Mutating an antibody Fv against a TlpA family protein disulfide reductase from Bacteroidota

Target sequence: MPGPDGKVRKLSSYKGKVVLIDFWASWCGPCRKANPMVVDIYNRYKSKGFDVFSVSLDGVDSRTSAQIQDQQQLNQIIDQQKTRWLAAIQQDQLTWDGHVSDLKKWECAPAQEYGVRSIPQTFLVGRDGKIVALNPKFDLEEQVKKYL

Starting heavy and light chains, each numbered sequentially: VH: EVQLQQSGPELVQPGASVKISCKTSGYTSDDYVTHWVKQSHGKSLEWIGGILPKFDLTSYKQSFKDKATLTVDKSSSTAYMELNSLTSEDSAVYYCATGPLEYWGQGTLVTVSA VL: DILLTQSPAILSVSPGERVSFSCRASQSISIFLHWFQQRINGSPRLLIEYATDLKSGIPSRFSGSGSGTDFTLTINSVESEDIADYYCQQFLNLPLTFGSGTKLEIK

Modelled complex:
């Protein structure tokens, strides 16, 4: 899926790192409130092999897009959602490279593949690419340190 | 502790340009976000723009798109805002702030005199 | 652009009184609203995050409430050091926008 700069990013390129997969959205209050903790942990452990892969559920789903018959109006709504996504990255200082969104909201392929039905939702992945923790929260730093 | 230190006051002529600096200290990251805010005398705060260099992600309020240019020198942890074609309407205090707007610089007074 | 309308423009109260500041958004911004204090000759100071969350180091007499379009900042018992301008600010959409401000005066 493309990132903020339009370049495609893949989770497979993170093998060898301990990676937090973070499903979030700009409109998700609890996601936004959790971001400072993730930022702090990222900055302290990135040199030791920790990274973050953020999947944004910003955008428009097929139900909403089907209700909008004017293609120009639909494109404007999608651009507004993209702007919210990028503004949130900027506002919350989410400075890691691994940001992706297809702007399809809950129809996002990774969200469906991982069975994500509510956000915030995170997965901690070990260096071998296997999930080692589901939805770590207050213990995120401890879990990261365990698998580094 | 995060601190933002801005360059000193500027007295400039109409039509000139000015470049304001904002040096950040106390951050452990060399990749950071800076917002810029204008406050005319006795008036509210007005967001100018924000910059995150990592993704070439620079955002401007539309009214400042042709007025302001935001840049960052990562090696010195210094953000810059250049204001061009100055008029008396540009006379204001200008602030830099961190991405979450938690830490603010002390402000830089720009006075455009006839 | 999301317009934030603050009212009243000036609040004049006695020490120890309870005071409330109103901020209304032109469209729903959920909880994505900050409150700032700015004393004379000072930089803005973040008081309340996400409409209700008191920032560390801010006195407990400050509180925030509301969501959607209607938001309130409250000082439970005003002190002389609270003389300042107060601004709301939304961070859901670009451009980021601030309210016009409410000046707090002490009688």
């Amino acid at each position: 899926m493309p990132g903020p700069d339009g370049k495609v990013r893949k989770l497979s390129s993170y093998k060898g790192k301990v990676v937090l997969i973070d499903f979030w959205a700009s409109w998700c209050g609890p996601c936004r409130k959790a971001n400072p903790m993730v930022v702090d942990i990222y900055n302290r452990y990135k040199s030791k092999g920790f990274d973050v892969f953020s999947v944004s559920l910003d955008g428009v789903d097929s139900r909403t897009s089907a209700q909008i018959q004017d293609q120009q109006q639909l494109n404007q709504i999608i651009d507004q959602q993209k702007t919210r996504w990028l503004a949130a990255i900027q506002q919350d200082q989410l400075t890691w490279d691994g940001h992706v969104s297809d702007l399809k909201k809950w129809e996002c392929a990774p969200a469906q593949e991982y069975g994500v039905r509510s956000i915030p939702q995170t997965f901690l992945v070990g260096r071998d690419g296997k999930i080692v923790a589901l939805n770590p929260k207050f213990d995120l730093e401890e879990q990261v340190k365990k698998y580094l | 502790e995060v601190q933002l230190q801005q360059s000193g006051p500027e007295l400039v002529q109409p039509g000139a340009s000015v470049k304001i600096s904002c040096k950040t200290s106390g951050y452990t990251s060399d990749d950071y976000v800076t917002h810029w805010v204008k406050q005319s005398h006795g008036k509210s705060l007005e967001w100018i723009g924000g910059i995150l260099p990592k993704f070439d992600l620079t955002s401007y309020k539309q009214s400042f798109k042709d007025k302001a240019t935001l840049t960052v020198d990562k090696s010195s942890s210094t953000a810059y805002m250049e204001l061009n074609s100055l008029t008396s309407e540009d006379s204001a205090v200008y602030y830099c702030a961190t991405g979450p707007l938690e830490y603010w610089g002390q402000g830089t007074l720009v006075t455009v005199s006839a | 652009d999301i317009l934030l309308t603050q009212s009243p423009a000036i609040l004049s109260v006695s020490p120890g009184e309870r005071v409330s500041f109103s901020c209304r958004a032109s469209q729903s911004i959920s909880i994505f609203l900050h409150w700032f204090q700015q004393r004379i000759n000072g930089s803005p100071r973040l008081l309340i995050e996400y409409a209700t969350d008191l920032k560390s180091g801010i006195p407990s007499r400050f509180s925030g409430s509301g969501s959607g379009t209607d938001f309130t900042l409250t000082i439970n018992s005003v002190e002389s050091e609270d003389i300042a301008d107060y601004y709301c600010q939304q961070f859901l959409n670009l451009p980021l926008t601030f309210g016009s401000g409410t000046k707090l005066e002490i009688k």

All structures and binding outcomes here are computed, and none has been measured.

1. Tighter or looser binding after heavy Lys54→Val in CDR-H2? Prediction: Neither, really, so the starting design remains the current lead. Lysine lies against target Thr95, Trp96 and Asp97, and the shorter valine gives up Trp96. With other contacts shifting too, the positive charge appears dispensable, even beside an aspartate.

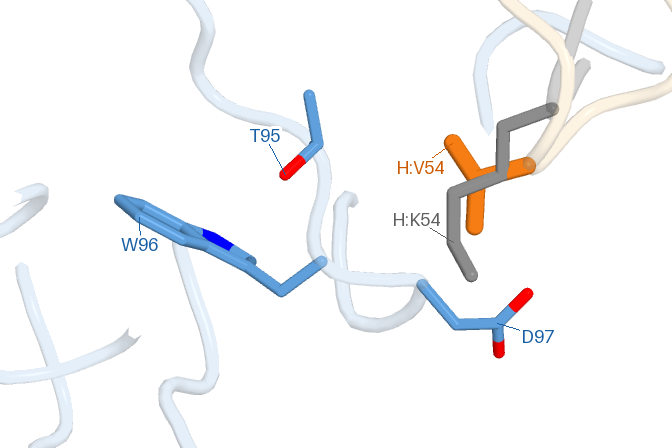
Heavy Lys54→Val near target Thr95, Trp96 and Asp97, with the old side chain gray, the new one orange and target residues blue. The close-ups each come from a single predicted structure, whose polar contacts are dashed; some don't hold up in repeat predictions, and the text doesn't count them.

2. Is binding lost with light Phe32→Trp in CDR-L1? Prediction: Yes, it declines sharply, and the mutation is dropped. Phenylalanine rests against target Trp27, Gly29 and Arg32. The tryptophan candidate cannot be placed reliably on the target, perhaps because its larger ring does not fit.

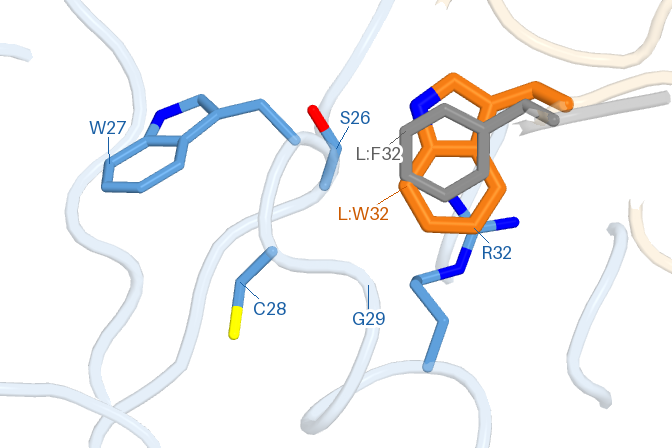
Light Phe32→Trp near target Trp27, Gly29 and Arg32.

3. Is light Leu92→Pro in CDR-L3 expected to increase affinity for the target? Prediction: No; a large decrease is expected, and leucine stays. Leucine leans on target Arg84, whereas proline yields no trustworthy complex. Its ring restricts the backbone and may distort the loop.

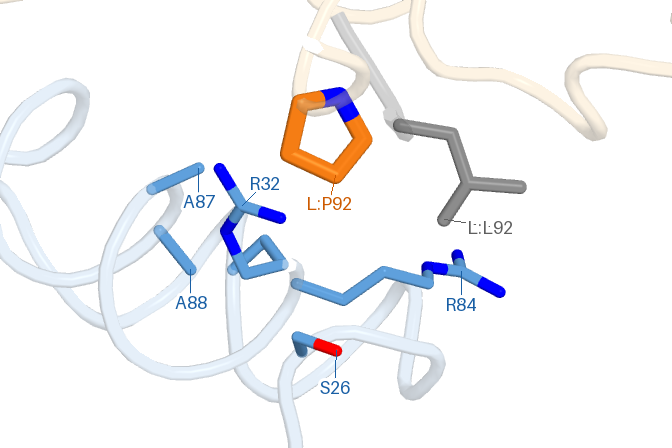
Light Leu92→Pro near target Arg84 and Ala87.

4. Tighter or looser binding after heavy Asp31→Asn in CDR-H1? Prediction: About the same, and the current lead stands. Both side chains touch target Thr95, suggesting that this contact needs no charge. Heavy Ser59 adds a hydrogen bond to target Gln90, without evident benefit.

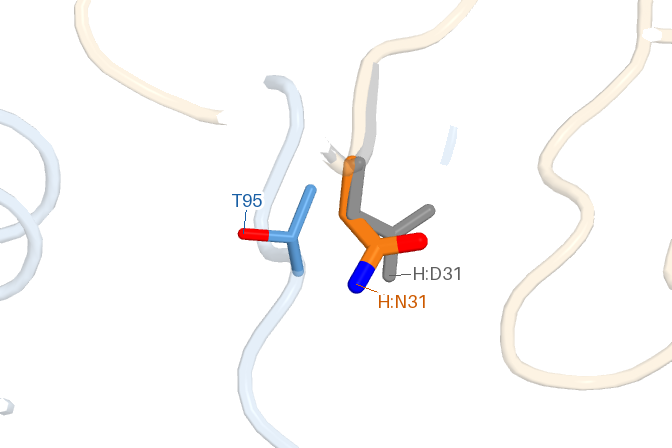
Heavy Asp31→Asn beside target Thr95.

5. Is binding lost with heavy Phe55→Met in CDR-H2? Prediction: No, it's preserved, though the candidate is not adopted. Phenylalanine meets target Pro4, Asp97 and His99. Methionine keeps Pro4 and His99, while heavy Lys54 trades its usual contacts for a hydrogen bond to target Tyr42. A flexible nonpolar side chain seems an adequate substitute for the ring.

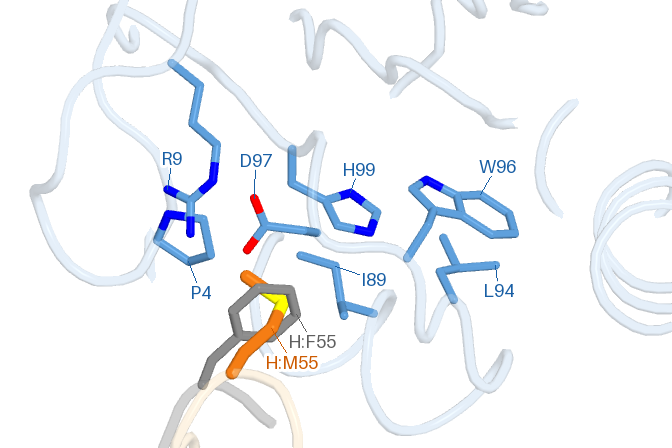
Heavy Phe55→Met near target Pro4, Asp97 and His99.

6. Is heavy Tyr27→Ser in CDR-H1 expected to increase affinity? Prediction: No; little change is expected, and tyrosine stays. Tyrosine lies against target Gln93 and hydrogen-bonds to it, while the small serine makes no lasting contact. That interaction apparently contributes little overall.

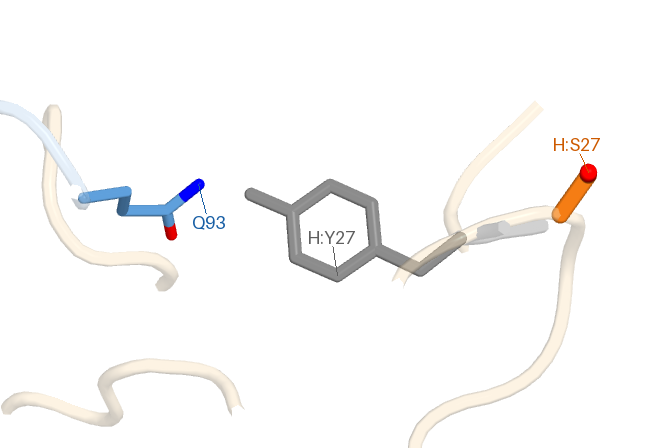
Heavy Tyr27→Ser near target Gln93.

7. Tighter or looser binding after light Tyr50→Arg in CDR-L2? Prediction: Much looser, so the mutation is discarded. Tyrosine sits against target Arg32 and Lys33. With arginine the binding arrangement becomes uncertain, plausibly because another positive charge is repelled by that basic pair.

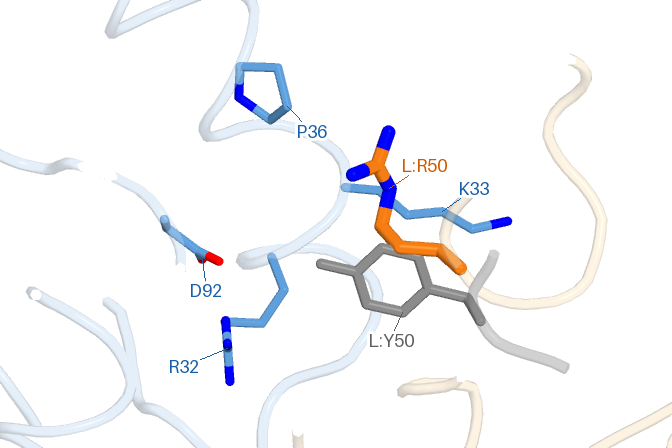
Light Tyr50→Arg near target Arg32 and Lys33.

8. Is binding lost with light Leu94→Ile in CDR-L3? Prediction: No, it holds steady, and the current lead is unchanged. Both isomers contact Thr83 and Ala87 on a target helix, which seems to accept either nonpolar shape.

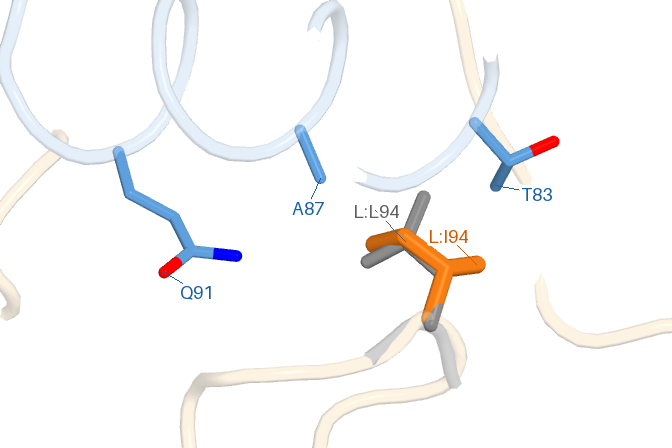
Light Leu94→Ile near target Thr83 and Ala87.

9. Is light Asn93→Lys in CDR-L3 expected to increase affinity? Prediction: No; a steep decrease is expected, and asparagine is retained. Asparagine touches and hydrogen-bonds to target Arg84. The lysine candidate has no dependable modelled complex, probably because it replaces a hydrogen-bond acceptor with a like charge beside the arginine.

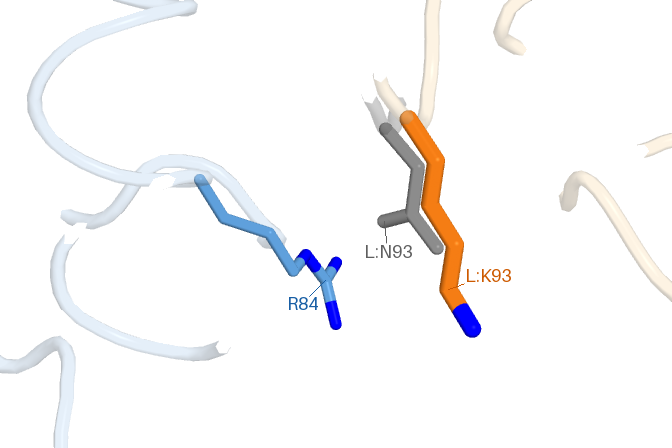
Light Asn93→Lys beside target Arg84.

10. Tighter or looser binding after light Phe32→Asn in CDR-L1? Prediction: Far looser, so phenylalanine stays. The ring covers target Trp27, Gly29 and Arg32, and with asparagine no convincing placement emerges. A small polar group may offer too little nonpolar surface, just as tryptophan may offer too much bulk.

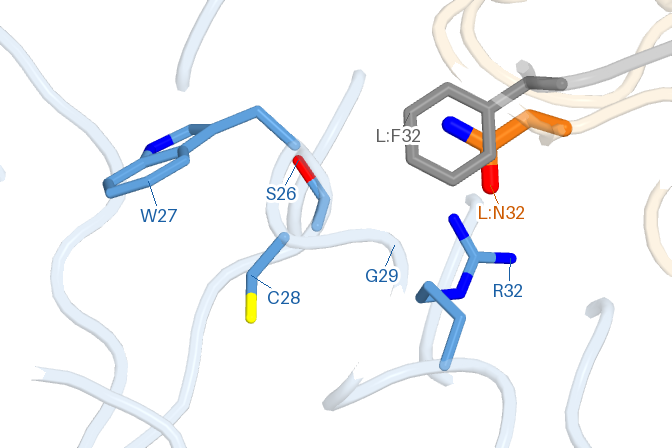
Light Phe32→Asn near target Trp27, Gly29 and Arg32.

11. Is binding lost with heavy Tyr27→Phe in CDR-H1? Prediction: Yes, it declines, and the candidate is set aside. Without the hydroxyl, the ring loses its hydrogen bond to target Gln93 and only grazes that residue. Yet serine loses the bond at no apparent cost, so the contacts do not fully explain this decline.

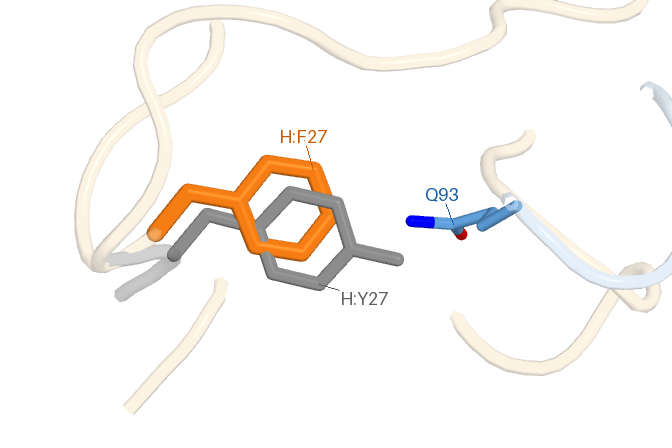
Heavy Tyr27→Phe near target Gln93.

12. Is heavy Asp31→Pro in CDR-H1 expected to increase affinity? Prediction: No; essentially no change is expected, and aspartate stays. Contact with target Thr95 becomes marginal, and heavy Leu57 loses its backbone hydrogen bond to target Gln90. As with asparagine, position 31 looks permissive.

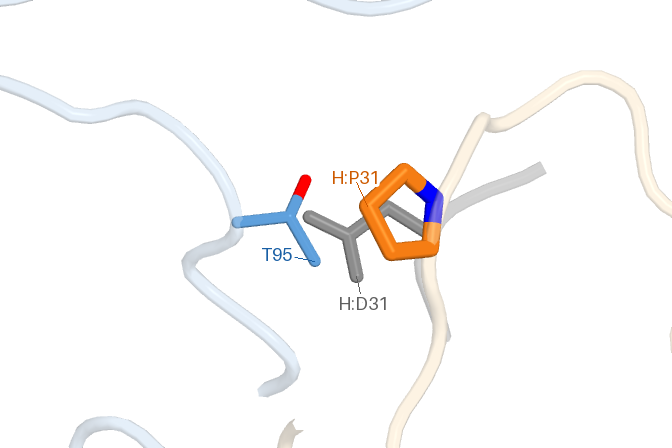
Heavy Asp31→Pro beside target Thr95.

13. Tighter or looser binding after heavy His35→Tyr in CDR-H1? Prediction: Tighter, and this candidate becomes the current lead. Histidine scarcely reaches target Gln90 and Gln91. Tyrosine presses against both and hydrogen-bonds to Gln90 and the backbone of Gln91. Nearby contacts also rearrange: a backbone hydrogen bond to Gln91 now comes from light Phe91 instead of heavy Gly99. The longer ring probably fills spare room and brings its hydroxyl within reach of polar partners.

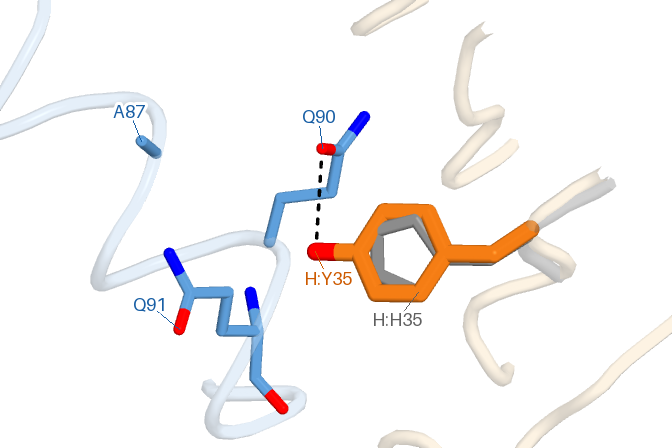
Heavy His35→Tyr near target Ala87, Gln90 and Gln91.

14. Is binding lost with light Phe32→Leu in CDR-L1? Prediction: No, it's preserved, but the current lead keeps phenylalanine. Leucine retains target Arg32 and gives up Trp27 and Gly29, while light Ile31 picks up target Lys33 and heavy Tyr35 rearranges its hydrogen bonds. A medium-sized nonpolar residue may suffice, although tryptophan and asparagine were tried without Tyr35, which limits the comparison.

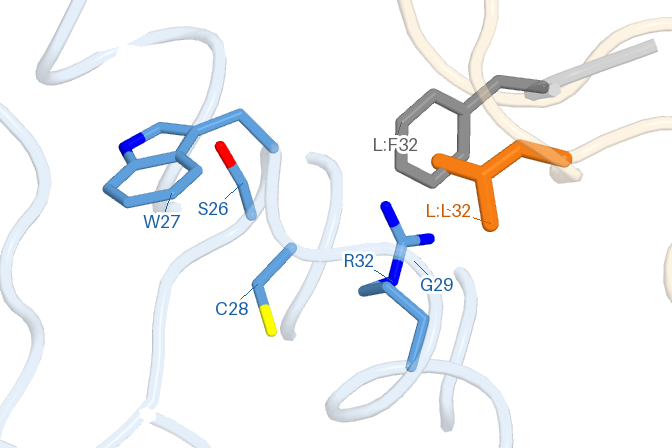
Light Phe32→Leu near target Trp27, Gly29 and Arg32.

15. Is heavy Phe55→Tyr in CDR-H2 expected to increase affinity? Prediction: No; a decrease is expected, and the mutation is dropped. Tyrosine keeps the contacts with target Pro4, Asp97 and His99 and adds hydrogen bonds to the backbone of Trp96 and Asp97, while heavy Gly50 loses its backbone bond to target Gln90. Burying the hydroxyl may cost more than the new bonds repay, which would fit the tolerance of methionine.

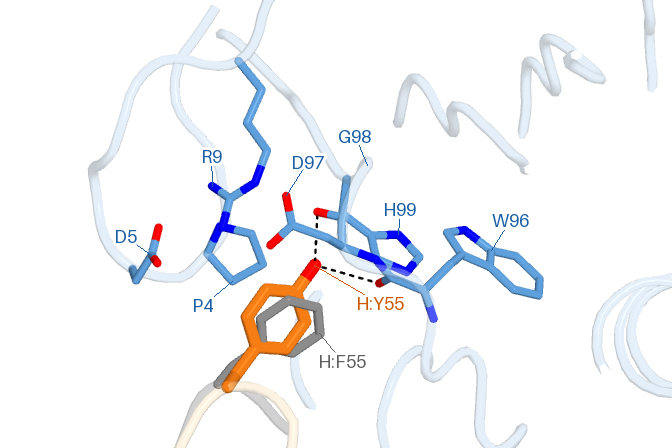
Heavy Phe55→Tyr near target Pro4, Trp96, Asp97 and His99.

16. Tighter or looser binding after heavy Tyr27→Leu in CDR-H1? Prediction: Neither, really, so tyrosine remains. Leucine forfeits the hydrogen bond to target Gln93 and finds no stable partner. Like serine, it suggests that the bond is optional.

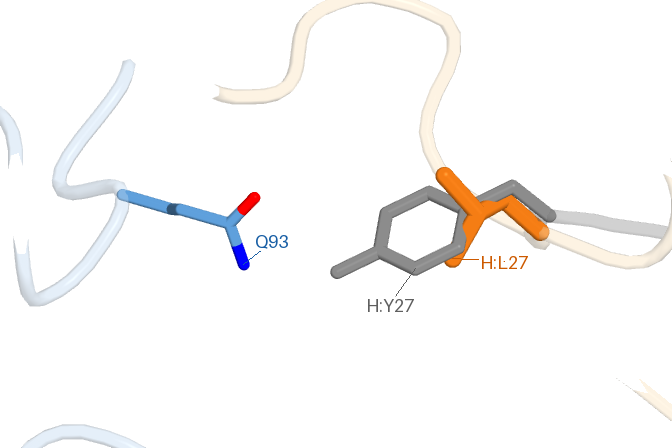
Heavy Tyr27→Leu near target Gln93.

17. Is binding lost with heavy Tyr32→Ile in CDR-H1? Prediction: No, it's gained, and this candidate becomes the current lead. Tyrosine only brushes target Gln93, and isoleucine has no persistent target contact, so direct contacts do not explain the gain. The smaller side chain might let the loop settle more favorably.

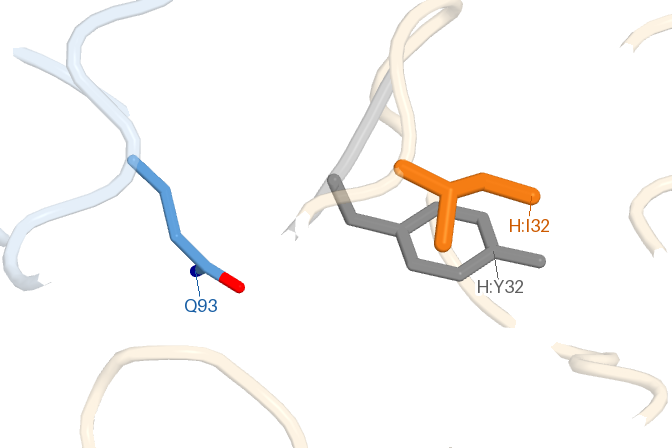
Heavy Tyr32→Ile near target Gln93.

The best design overall carries heavy His35→Tyr and Tyr32→Ile. It is predicted to bind far better than the starting design, with a confidently modelled interface.

Final sequences: VH: EVQLQQSGPELVQPGASVKISCKTSGYTSDDIVTYWVKQSHGKSLEWIGGILPKFDLTSYKQSFKDKATLTVDKSSSTAYMELNSLTSEDSAVYYCATGPLEYWGQGTLVTVSA VL: DILLTQSPAILSVSPGERVSFSCRASQSISIFLHWFQQRINGSPRLLIEYATDLKSGIPSRFSGSGSGTDFTLTINSVESEDIADYYCQQFLNLPLTFGSGTKLEIK

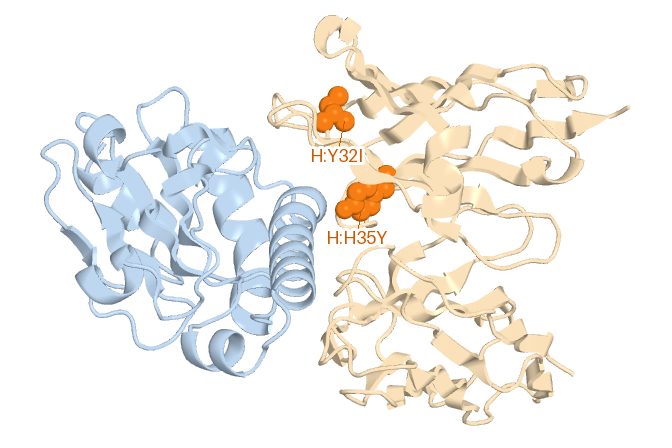
The whole final complex, with the target pale blue, the binder pale orange and side chains that differ from the start as orange spheres.

What does this target want from a binder? The predictions favor close engagement of its helical Gln90 and Gln91. Tyrosine at heavy 35 supplies both a ring and hydrogen bonds there, while heavy Val33, Gly50, Leu52, Leu57 and Ser59 also meet Gln90. In the same CDR-H1 loop, isoleucine is favored over tyrosine at heavy 32, apparently for an indirect reason.

On the light chain, the predictions favor phenylalanine at 32 against target Trp27, Gly29 and Arg32, with leucine tolerated alongside heavy Tyr35. They also favor keeping Tyr50 against target Arg32 and Lys33, and Leu92 and Asn93 against target Arg84. Light Asp53 forms a modelled salt bridge with target Lys33, as heavy Asp30 does with target Lys46, though neither aspartate is tested by mutation.

Heavy 55 appears to suit a nonpolar side chain, phenylalanine or methionine, beside target Pro4 and His99. Heavy 31 and 54 and light 94 accept the substitutions tried without predicted gain, and heavy 27 accepts serine or leucine.

The predictions argue most strongly against positive charges at light 50 and 93, proline at light 92, and tryptophan or asparagine at light 32. They also disfavor phenylalanine at heavy 27 and tyrosine at heavy 55, where extra hydrogen bonds still come with weaker predicted binding.